Interviewer: What surface does this minibinder cover on its target, a TIGR04076 family protein?

Target: MTLKALEKGAFQLYDLKVIVVVPDGTPDVTPSTLLPCNAYLNDSFELRGELLFLPPGQGMSIYSIGSVLPLLAAKQRVTQPNDWMSYDADVACPDPLCPSRLRIKRTAIRTFYPDGSQEVEQLQSDVESQGQGEVVDVRK

Starting binder: GIDEEIEILNGIESKAAREAVQTGGEIHENMQQQLKEDSEENREEIRRKQRILMKLTVLLLALYQRIHQLLFMR

Predicted complex (target, then binder):
Amino acid sequence: MTLKALEKGAFQLYDLKVIVVVPDGTPDVTPSTLLPCNAYLNDSFELRGELLFLPPGQGMSIYSIGSVLPLLAAKQRVTQPNDWMSYDADVACPDPLCPSRLRIKRTAIRTFYPDGSQEVEQLQSDVESQGQGEVVDVRK
Amino acid sequence: GIDEEIEILNGIESKAAREAVQTGGEIHENMQQQLKEDSEENREEIRRKQRILMKLTVLLLALYQRIHQLLFMR
Repeated sequence: MTLKALEKGAFQLYDLKVIVVVPDGTPDVTPSTLLPCNAYLNDSFELRGELLFLPPGQGMSIYSIGSVLPLLAAKQRVTQPNDWMSYDADVACPDPLCPSRLRIKRTAIRTFYPDGSQEVEQLQSDVESQGQGEVVDVRK
Repeated sequence: GIDEEIEILNGIESKAAREAVQTGGEIHENMQQQLKEDSEENREEIRRKQRILMKLTVLLLALYQRIHQLLFMR
């Protein structure tokens, strides 16, 4: 995804969606299974610009939000196409008994203009998202 | 210039975010192992990595504020 040249004073950030997922092959987890972190598969929230939105009536563990919160601003930044931040990121659940991950996806490009207006361009389907399941790189 | 500073800070932010994800996953694995068998060495490793993750978290929050300010100054 390539950001366009902008007028002076304008800038862009990605909108995000954070989704509860489990690694492929995780046994006995369905959308109706209550995870140890008190979430269900596919529970989500969005960042639209600087605003966080939850689906009506859905909760999200404060510990889960805390684990991804410092990463969300970074994930919203414009990055080079080959930067790993350009792909979905899977963040480990802070509950050691929970197999789930929080997947951070870029969903739109939001342009902020100096006059306070905003424009939003939805990203195309997940075809451009690699969706790789590497949650943790244990090698350094 | 402002644009150069933003680019440098974005690079730092990207590396810090990657390390935070990696460290968090390693802590998760160490905690799973600790549940199976209590180990002083593993407890110390968890504490060490938790300190690293805290420093990365503080850095990421500071970078958010600084980069945001620079974007509005462009």

Designer: Its two helices lie across a largely hydrophobic patch of helices, strands and loops, dotted with charged side chains. The structures and binding effects are a model's plausible estimates, not measurements.

Interviewer: What does R18M+L71W do to binding?

Designer: Binder Arg18 rests on target Trp84, and binder Leu71 on target Phe11. Predicted binding weakens. No reliable pose emerges to explain why.

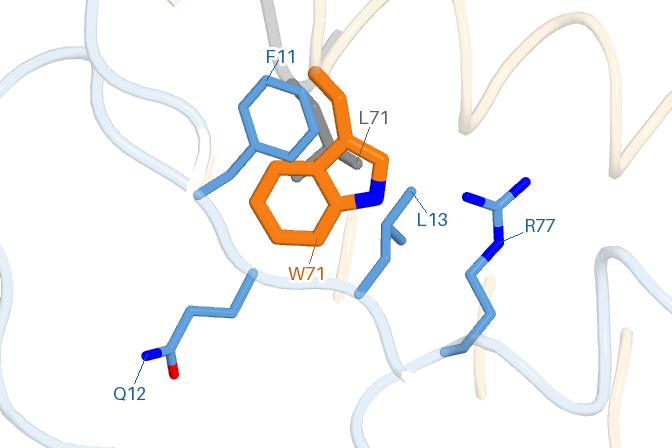
L71W overlaid on the earlier pose, old side chain gray and new orange, with target residues including Phe11 and Leu13 in blue. Only one of the repeated predictions is pictured each time, with dashes for its possible hydrogen bonds; a bond that most other predictions lack is treated as absent in the text.

Interviewer: Is E29R+Y64A good or bad?

Designer: Binder Glu29 has no steady contact, while Tyr64 meets target Ala73. Bad, by prediction. The placement is uncertain, and either change could be responsible.

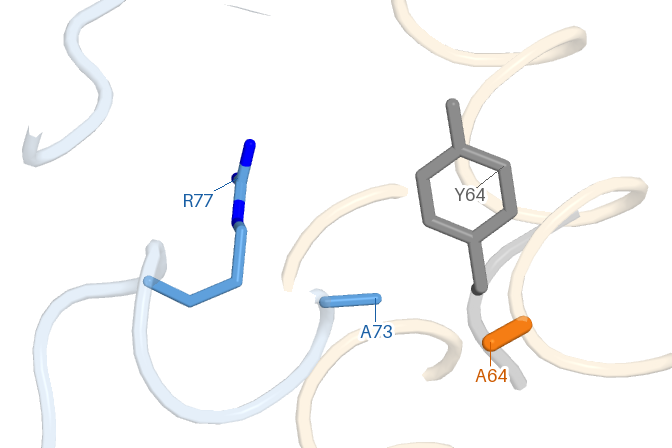
Y64A with target Ala73 and Arg77.

Interviewer: Does E19V+F72L at least match the start?

Designer: Binder Glu19 lacks a lasting partner, and Phe72 touches target Phe11. The candidate is predicted to fall short, with no dependable pose to interpret.

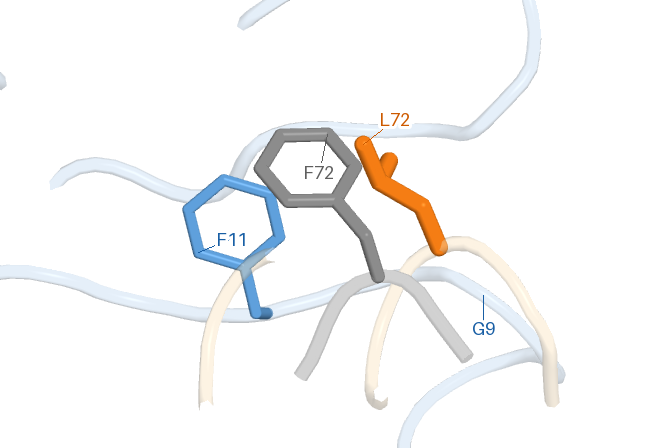
F72L with target Gly9 and Phe11.

Interviewer: What follows from H28F+Y64L?

Designer: Binder His28 touches target Ala92 and Pro96 and hydrogen-bonds to the Cys93 backbone; binder Tyr64 meets target Ala73. Modelled binding weakens. The pose is unsettled, though phenylalanine's inability to make that bond may contribute.

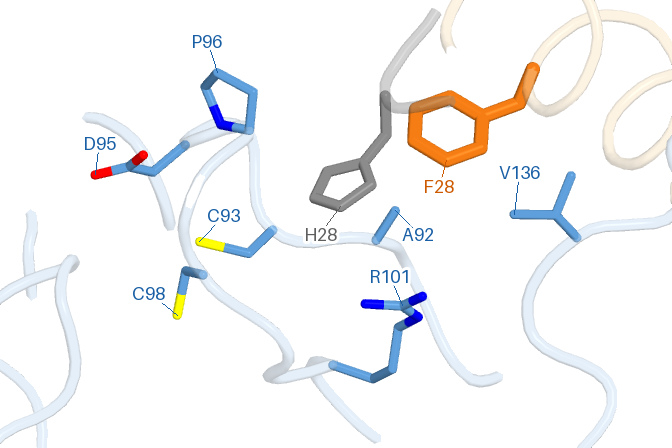
H28F overlaid on the earlier pose, with target Ala92, Cys93 and Pro96.

Interviewer: Good or bad: A20Y+F72K?

Designer: Binder Ala20 grazes target Leu71, and binder Phe72 touches target Phe11. Good for predicted binding, so both carry forward. Tyr20 lies against target Ser67, Pro70 and Leu71, hydrogen-bonding to the Ser67 backbone. Lys72 keeps the Phe11 contact and forms a salt bridge with target Glu50, which also bonds to binder His68. Fuller packing and charge pairing may both help.

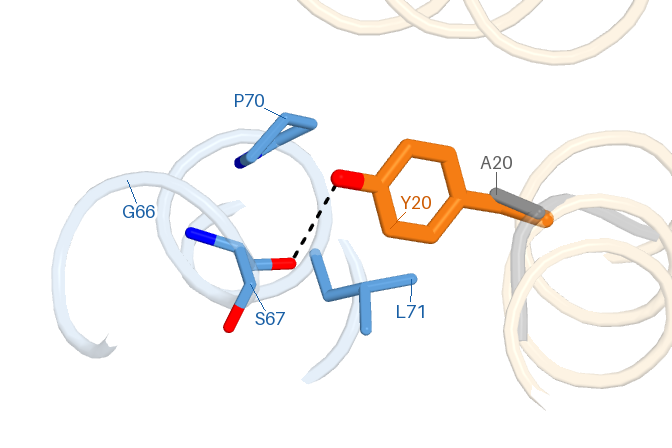
A20Y with target Ser67, Pro70 and Leu71.

Interviewer: Does G24S+G25N measure up to that design?

Designer: Both binder glycines skim target Ala92. The candidate is predicted to surpass it, becoming the best design so far. Ser24 brushes target Val91, while Asn25 hydrogen-bonds to the backbone of target Asp90 and Ala92. An amide plausibly suits that strand, though neither change is tested alone.

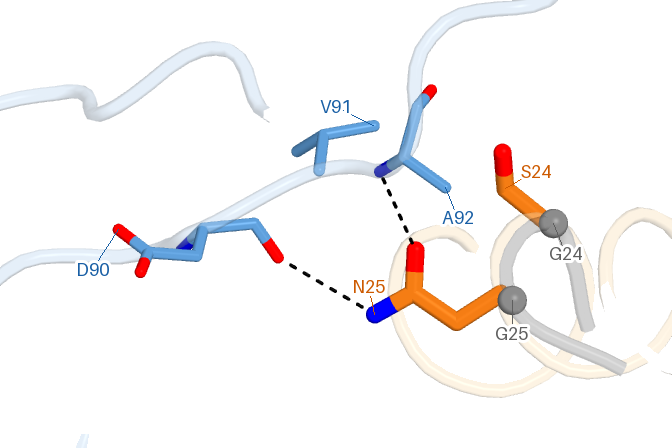
G24S+G25N with target Asp90, Val91 and Ala92.

Interviewer: How does R18K+Y64G affect binding?

Designer: Binder Arg18 and Tyr64 touch target Trp84 and Ala73, respectively. Predicted binding becomes much stronger, and both changes stay. Lys18 remains on Trp84, which gains a hydrogen bond from binder Ser14, and the Gly64 backbone bonds to target Arg77. Removing the side chain may let the helix approach more closely, but the credit cannot be divided.

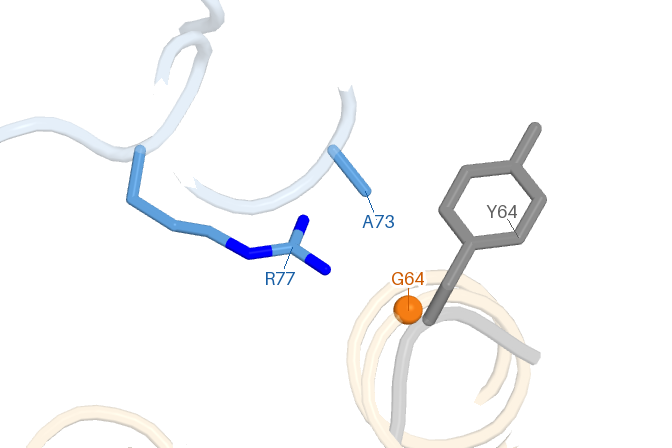
Y64G with target Ala73 and Arg77.

Interviewer: Does N25E+R74Y help or hurt?

Designer: Binder Asn25 bonds to the target backbone at Asp90 and Ala92, as binder Arg74 does at Ala10. It hurts predicted binding. Glu25 forms a salt bridge with target Arg101, and Tyr74 only grazes target Gly9. The bridge apparently cannot repay the lost backbone bonds.

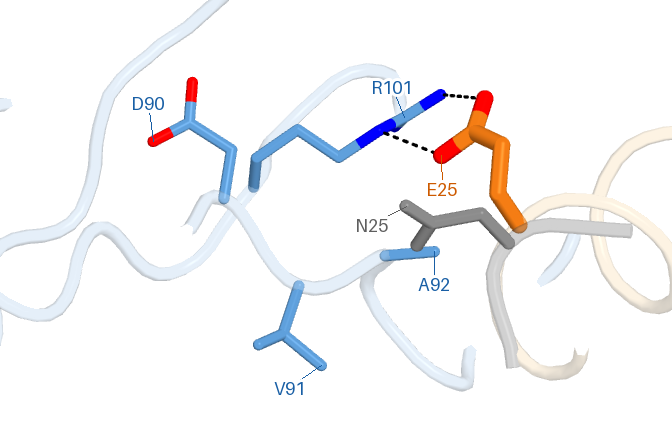
N25E with target Asp90, Ala92 and Arg101.

Interviewer: Is S14M+A17I as good as the best design so far?

Designer: Binder Ser14 hydrogen-bonds to target Trp84, and binder Ala17 nestles against it. The prediction falls far short. Met14 loses the bond, while Ile17 touches target Leu71, Ala74 and Trp84. Binder Glu13 and Gly64 lose contacts with target Arg77, suggesting that added bulk displaces the helices.

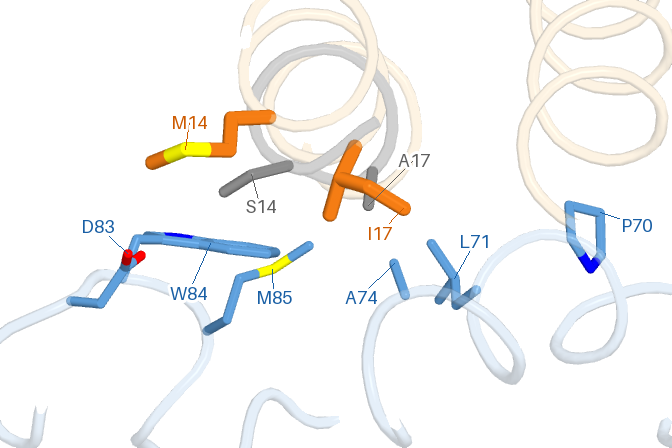
S14M+A17I with target Leu71, Ala74, Asp83 and Trp84.

Interviewer: What is the consequence of H28Y+L60W?

Designer: Binder His28 now bonds to the target backbone at Cys93 and Cys98; binder Leu60 rests on target Pro70. Computed binding is much weaker. Tryptophan may crowd the proline, but there is no trustworthy pose to check.

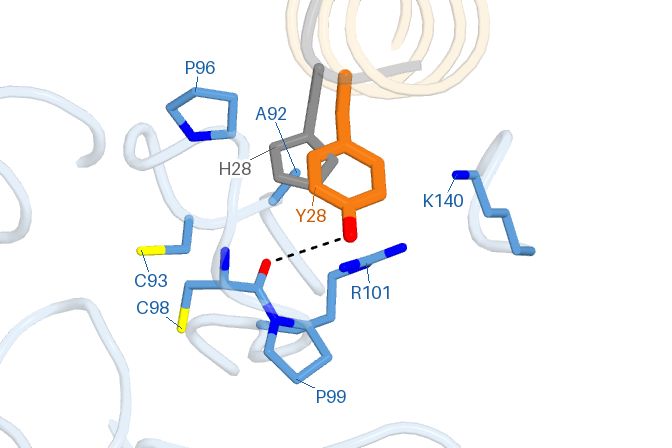
H28Y with target Cys93, Pro96 and Cys98.

Interviewer: Is H28R+R74Q good or bad?

Designer: Binder His28 holds that same target loop, and binder Arg74 the target's Ala10 backbone. Bad, as modelled. Arg28 keeps the bond to target Cys98 but loses Cys93 and approaches target Arg101, which probably repels it. Gln74 makes only glancing contacts.

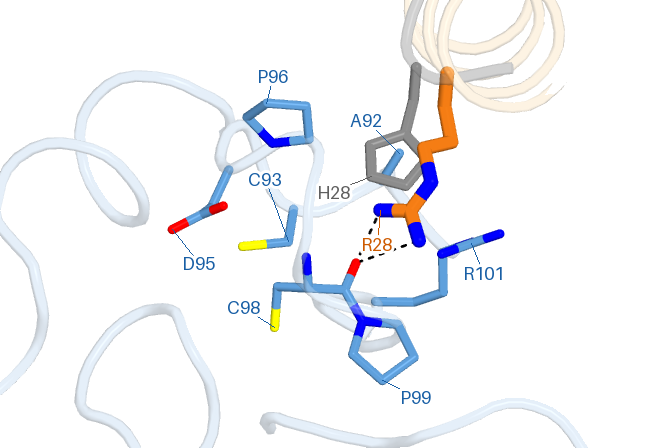
H28R with target Cys93, Cys98 and Arg101.

Interviewer: Does K18F+L61Y clear the bar?

Designer: Binder Lys18 lies on target Trp84, and binder Leu61 hardly reaches target Pro70. It roughly matches in predicted binding and is not kept. Phe18 stays on Trp84 and Tyr61 covers target Leu69 and Pro70, but binder His28 loses its bond to target Cys98, perhaps offsetting the gain.

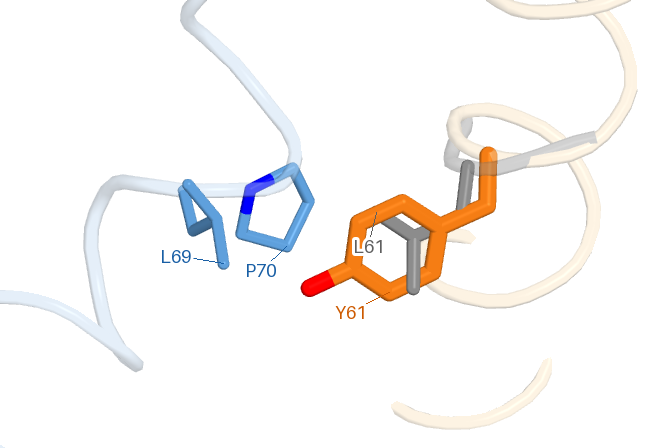
L61Y with target Leu69 and Pro70.

Interviewer: What does N10H+L71A do?

Designer: Binder Asn10 brushes target Arg77, and binder Leu71 sits against target Phe11. Binding is expected to weaken. His10 settles against Arg77, but Ala71 scarcely reaches Phe11, and binder His28 again loses target Cys98. Reduced hydrophobic cover may contribute.

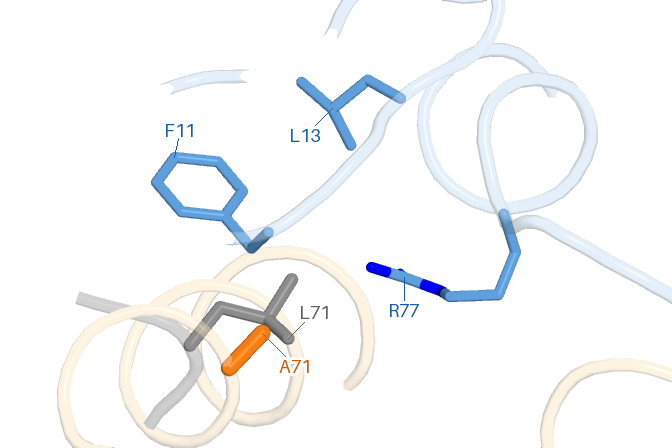
L71A with target Phe11, Leu13 and Arg77.

Interviewer: Good or bad: A17L+G64S?

Designer: Binder Ala17 touches target Trp84, and binder Gly64 bonds to target Arg77. Very bad, by prediction. Both sites may lack room, though no convincing pose confirms that.

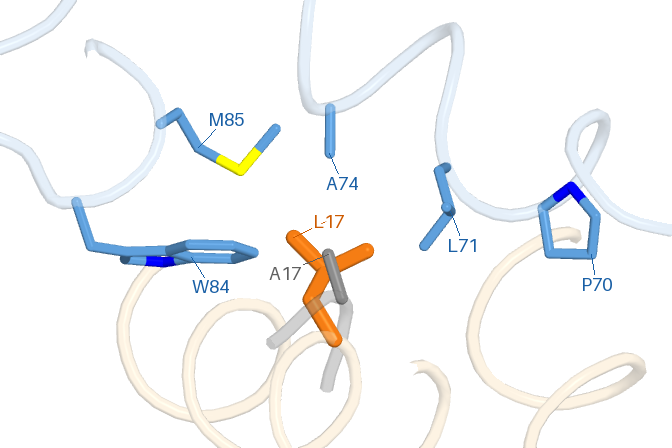
A17L with target Leu71, Ala74 and Trp84.

Interviewer: Can L61F+R74Q equal the best design so far?

Designer: Binder Leu61 skims target Pro70, and binder Arg74 bonds to target Ala10. It is predicted to be about equal and is not adopted. Phe61 lies against target Leu69 and Pro70, while Gln74 loses the backbone bond. These effects may be small or may cancel.

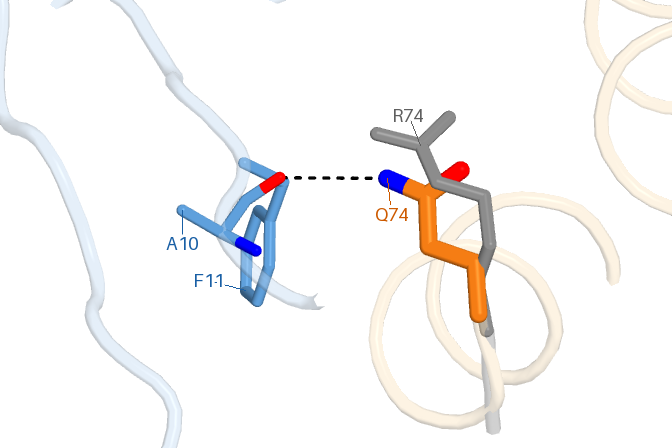
R74Q with target Ala10 and Phe11.

Interviewer: How does binding respond to S14H+H28Y?

Designer: Binder Ser14 bonds to target Trp84, and binder His28 to target Cys93 and Cys98. Predicted binding is essentially unchanged, so neither stays. His14 hydrogen-bonds to target Asp83 and Trp84, possibly compensating as Tyr28 keeps the Cys98 bond but loses Cys93.

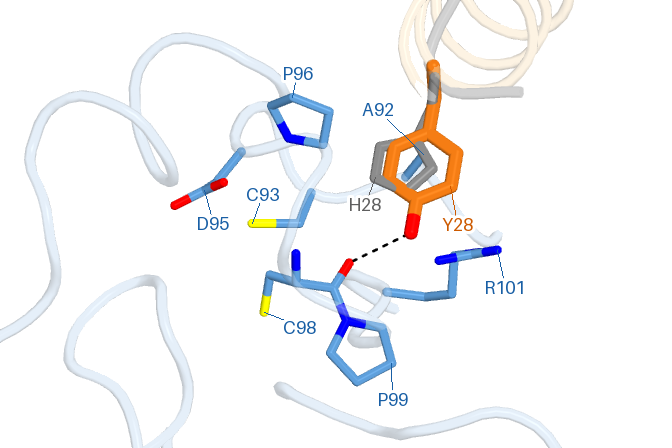
H28Y with target Ala92, Pro96, Cys98 and Arg101.

Interviewer: Is A17L+L61Y helpful or harmful?

Designer: Binder Ala17 meets target Trp84, and binder Leu61 grazes target Pro70. Very harmful to modelled binding. Leu17 touches target Leu71 and Ala74 instead, and binder Ser14 and Gly64 lose their hydrogen bonds. Tyr61 makes the same contacts as in the earlier tie, so the leucine's bulk is the likelier cause.

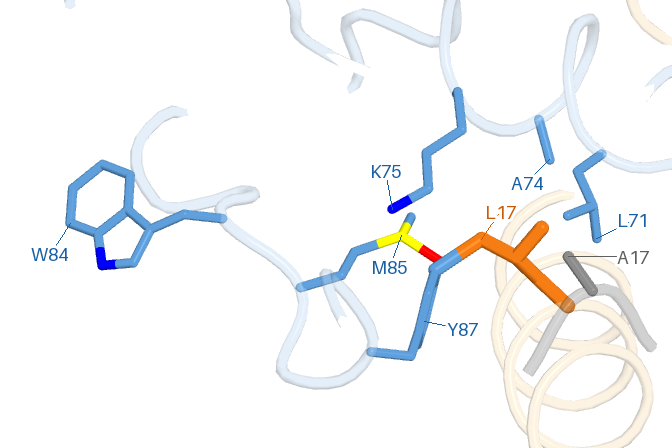
A17L with target Leu71, Ala74, Trp84 and Tyr87.

Interviewer: Does A17S+L60R reach the bar?

Designer: Binder Ala17 and Leu60 rest on target Trp84 and Pro70, respectively. It is predicted to fall far below. The placement is unreliable, but polar groups plausibly suit those nonpolar contacts poorly.

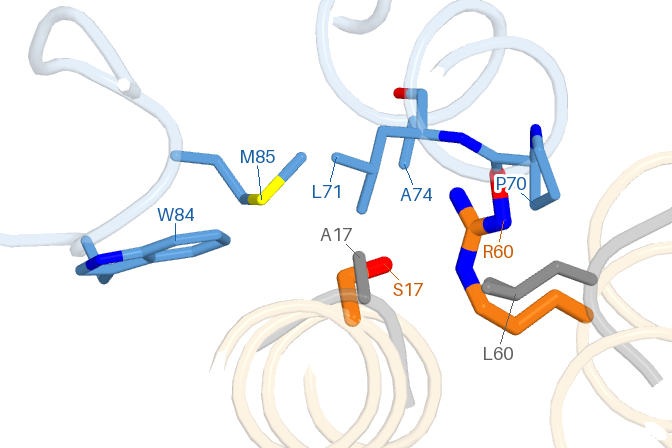
A17S+L60R with target Pro70, Leu71 and Trp84.

Interviewer: Which design ranks highest overall?

Designer: The one carrying R18K+A20Y+G24S+G25N+Y64G+F72K, with a confidently modelled interface and far better predicted binding than the start.

Its sequence: GIDEEIEILNGIESKAAKEYVQTSNEIHENMQQQLKEDSEENREEIRRKQRILMKLTVLLLALGQRIHQLLKMR

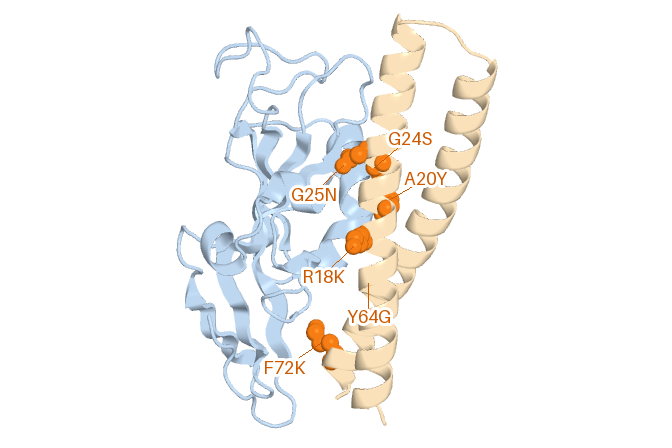
The final complex, target pale blue and binder pale orange, with side chains that differ from the start as orange spheres.

Interviewer: What does this target want from a binder?

Designer: On the binder's first helix, the predictions favor Glu13 paired with target Arg77, and a hydrogen-bonding residue at 14 plus a small Ala17 beside target Trp84. They favor binder Tyr20 over target Pro70 and Leu71, with binder Asn25 and His28 bonding to the target's backbone.

On the second helix, they favor binder Leu60 on target Pro70 and binder Gly64 beside target Arg77. Binder His68, Leu71 and Lys72 gather around target Phe11, with the histidine also bonding to target Glu50.

Aromatic residues at binder positions 18 and 61 appear tolerated without benefit. The predictions argue against bulk at 17, tryptophan or arginine at 60, glutamate at 25, arginine at 28, and alanine or tryptophan at 71. Because every candidate pairs two changes, each single-position preference remains an inference.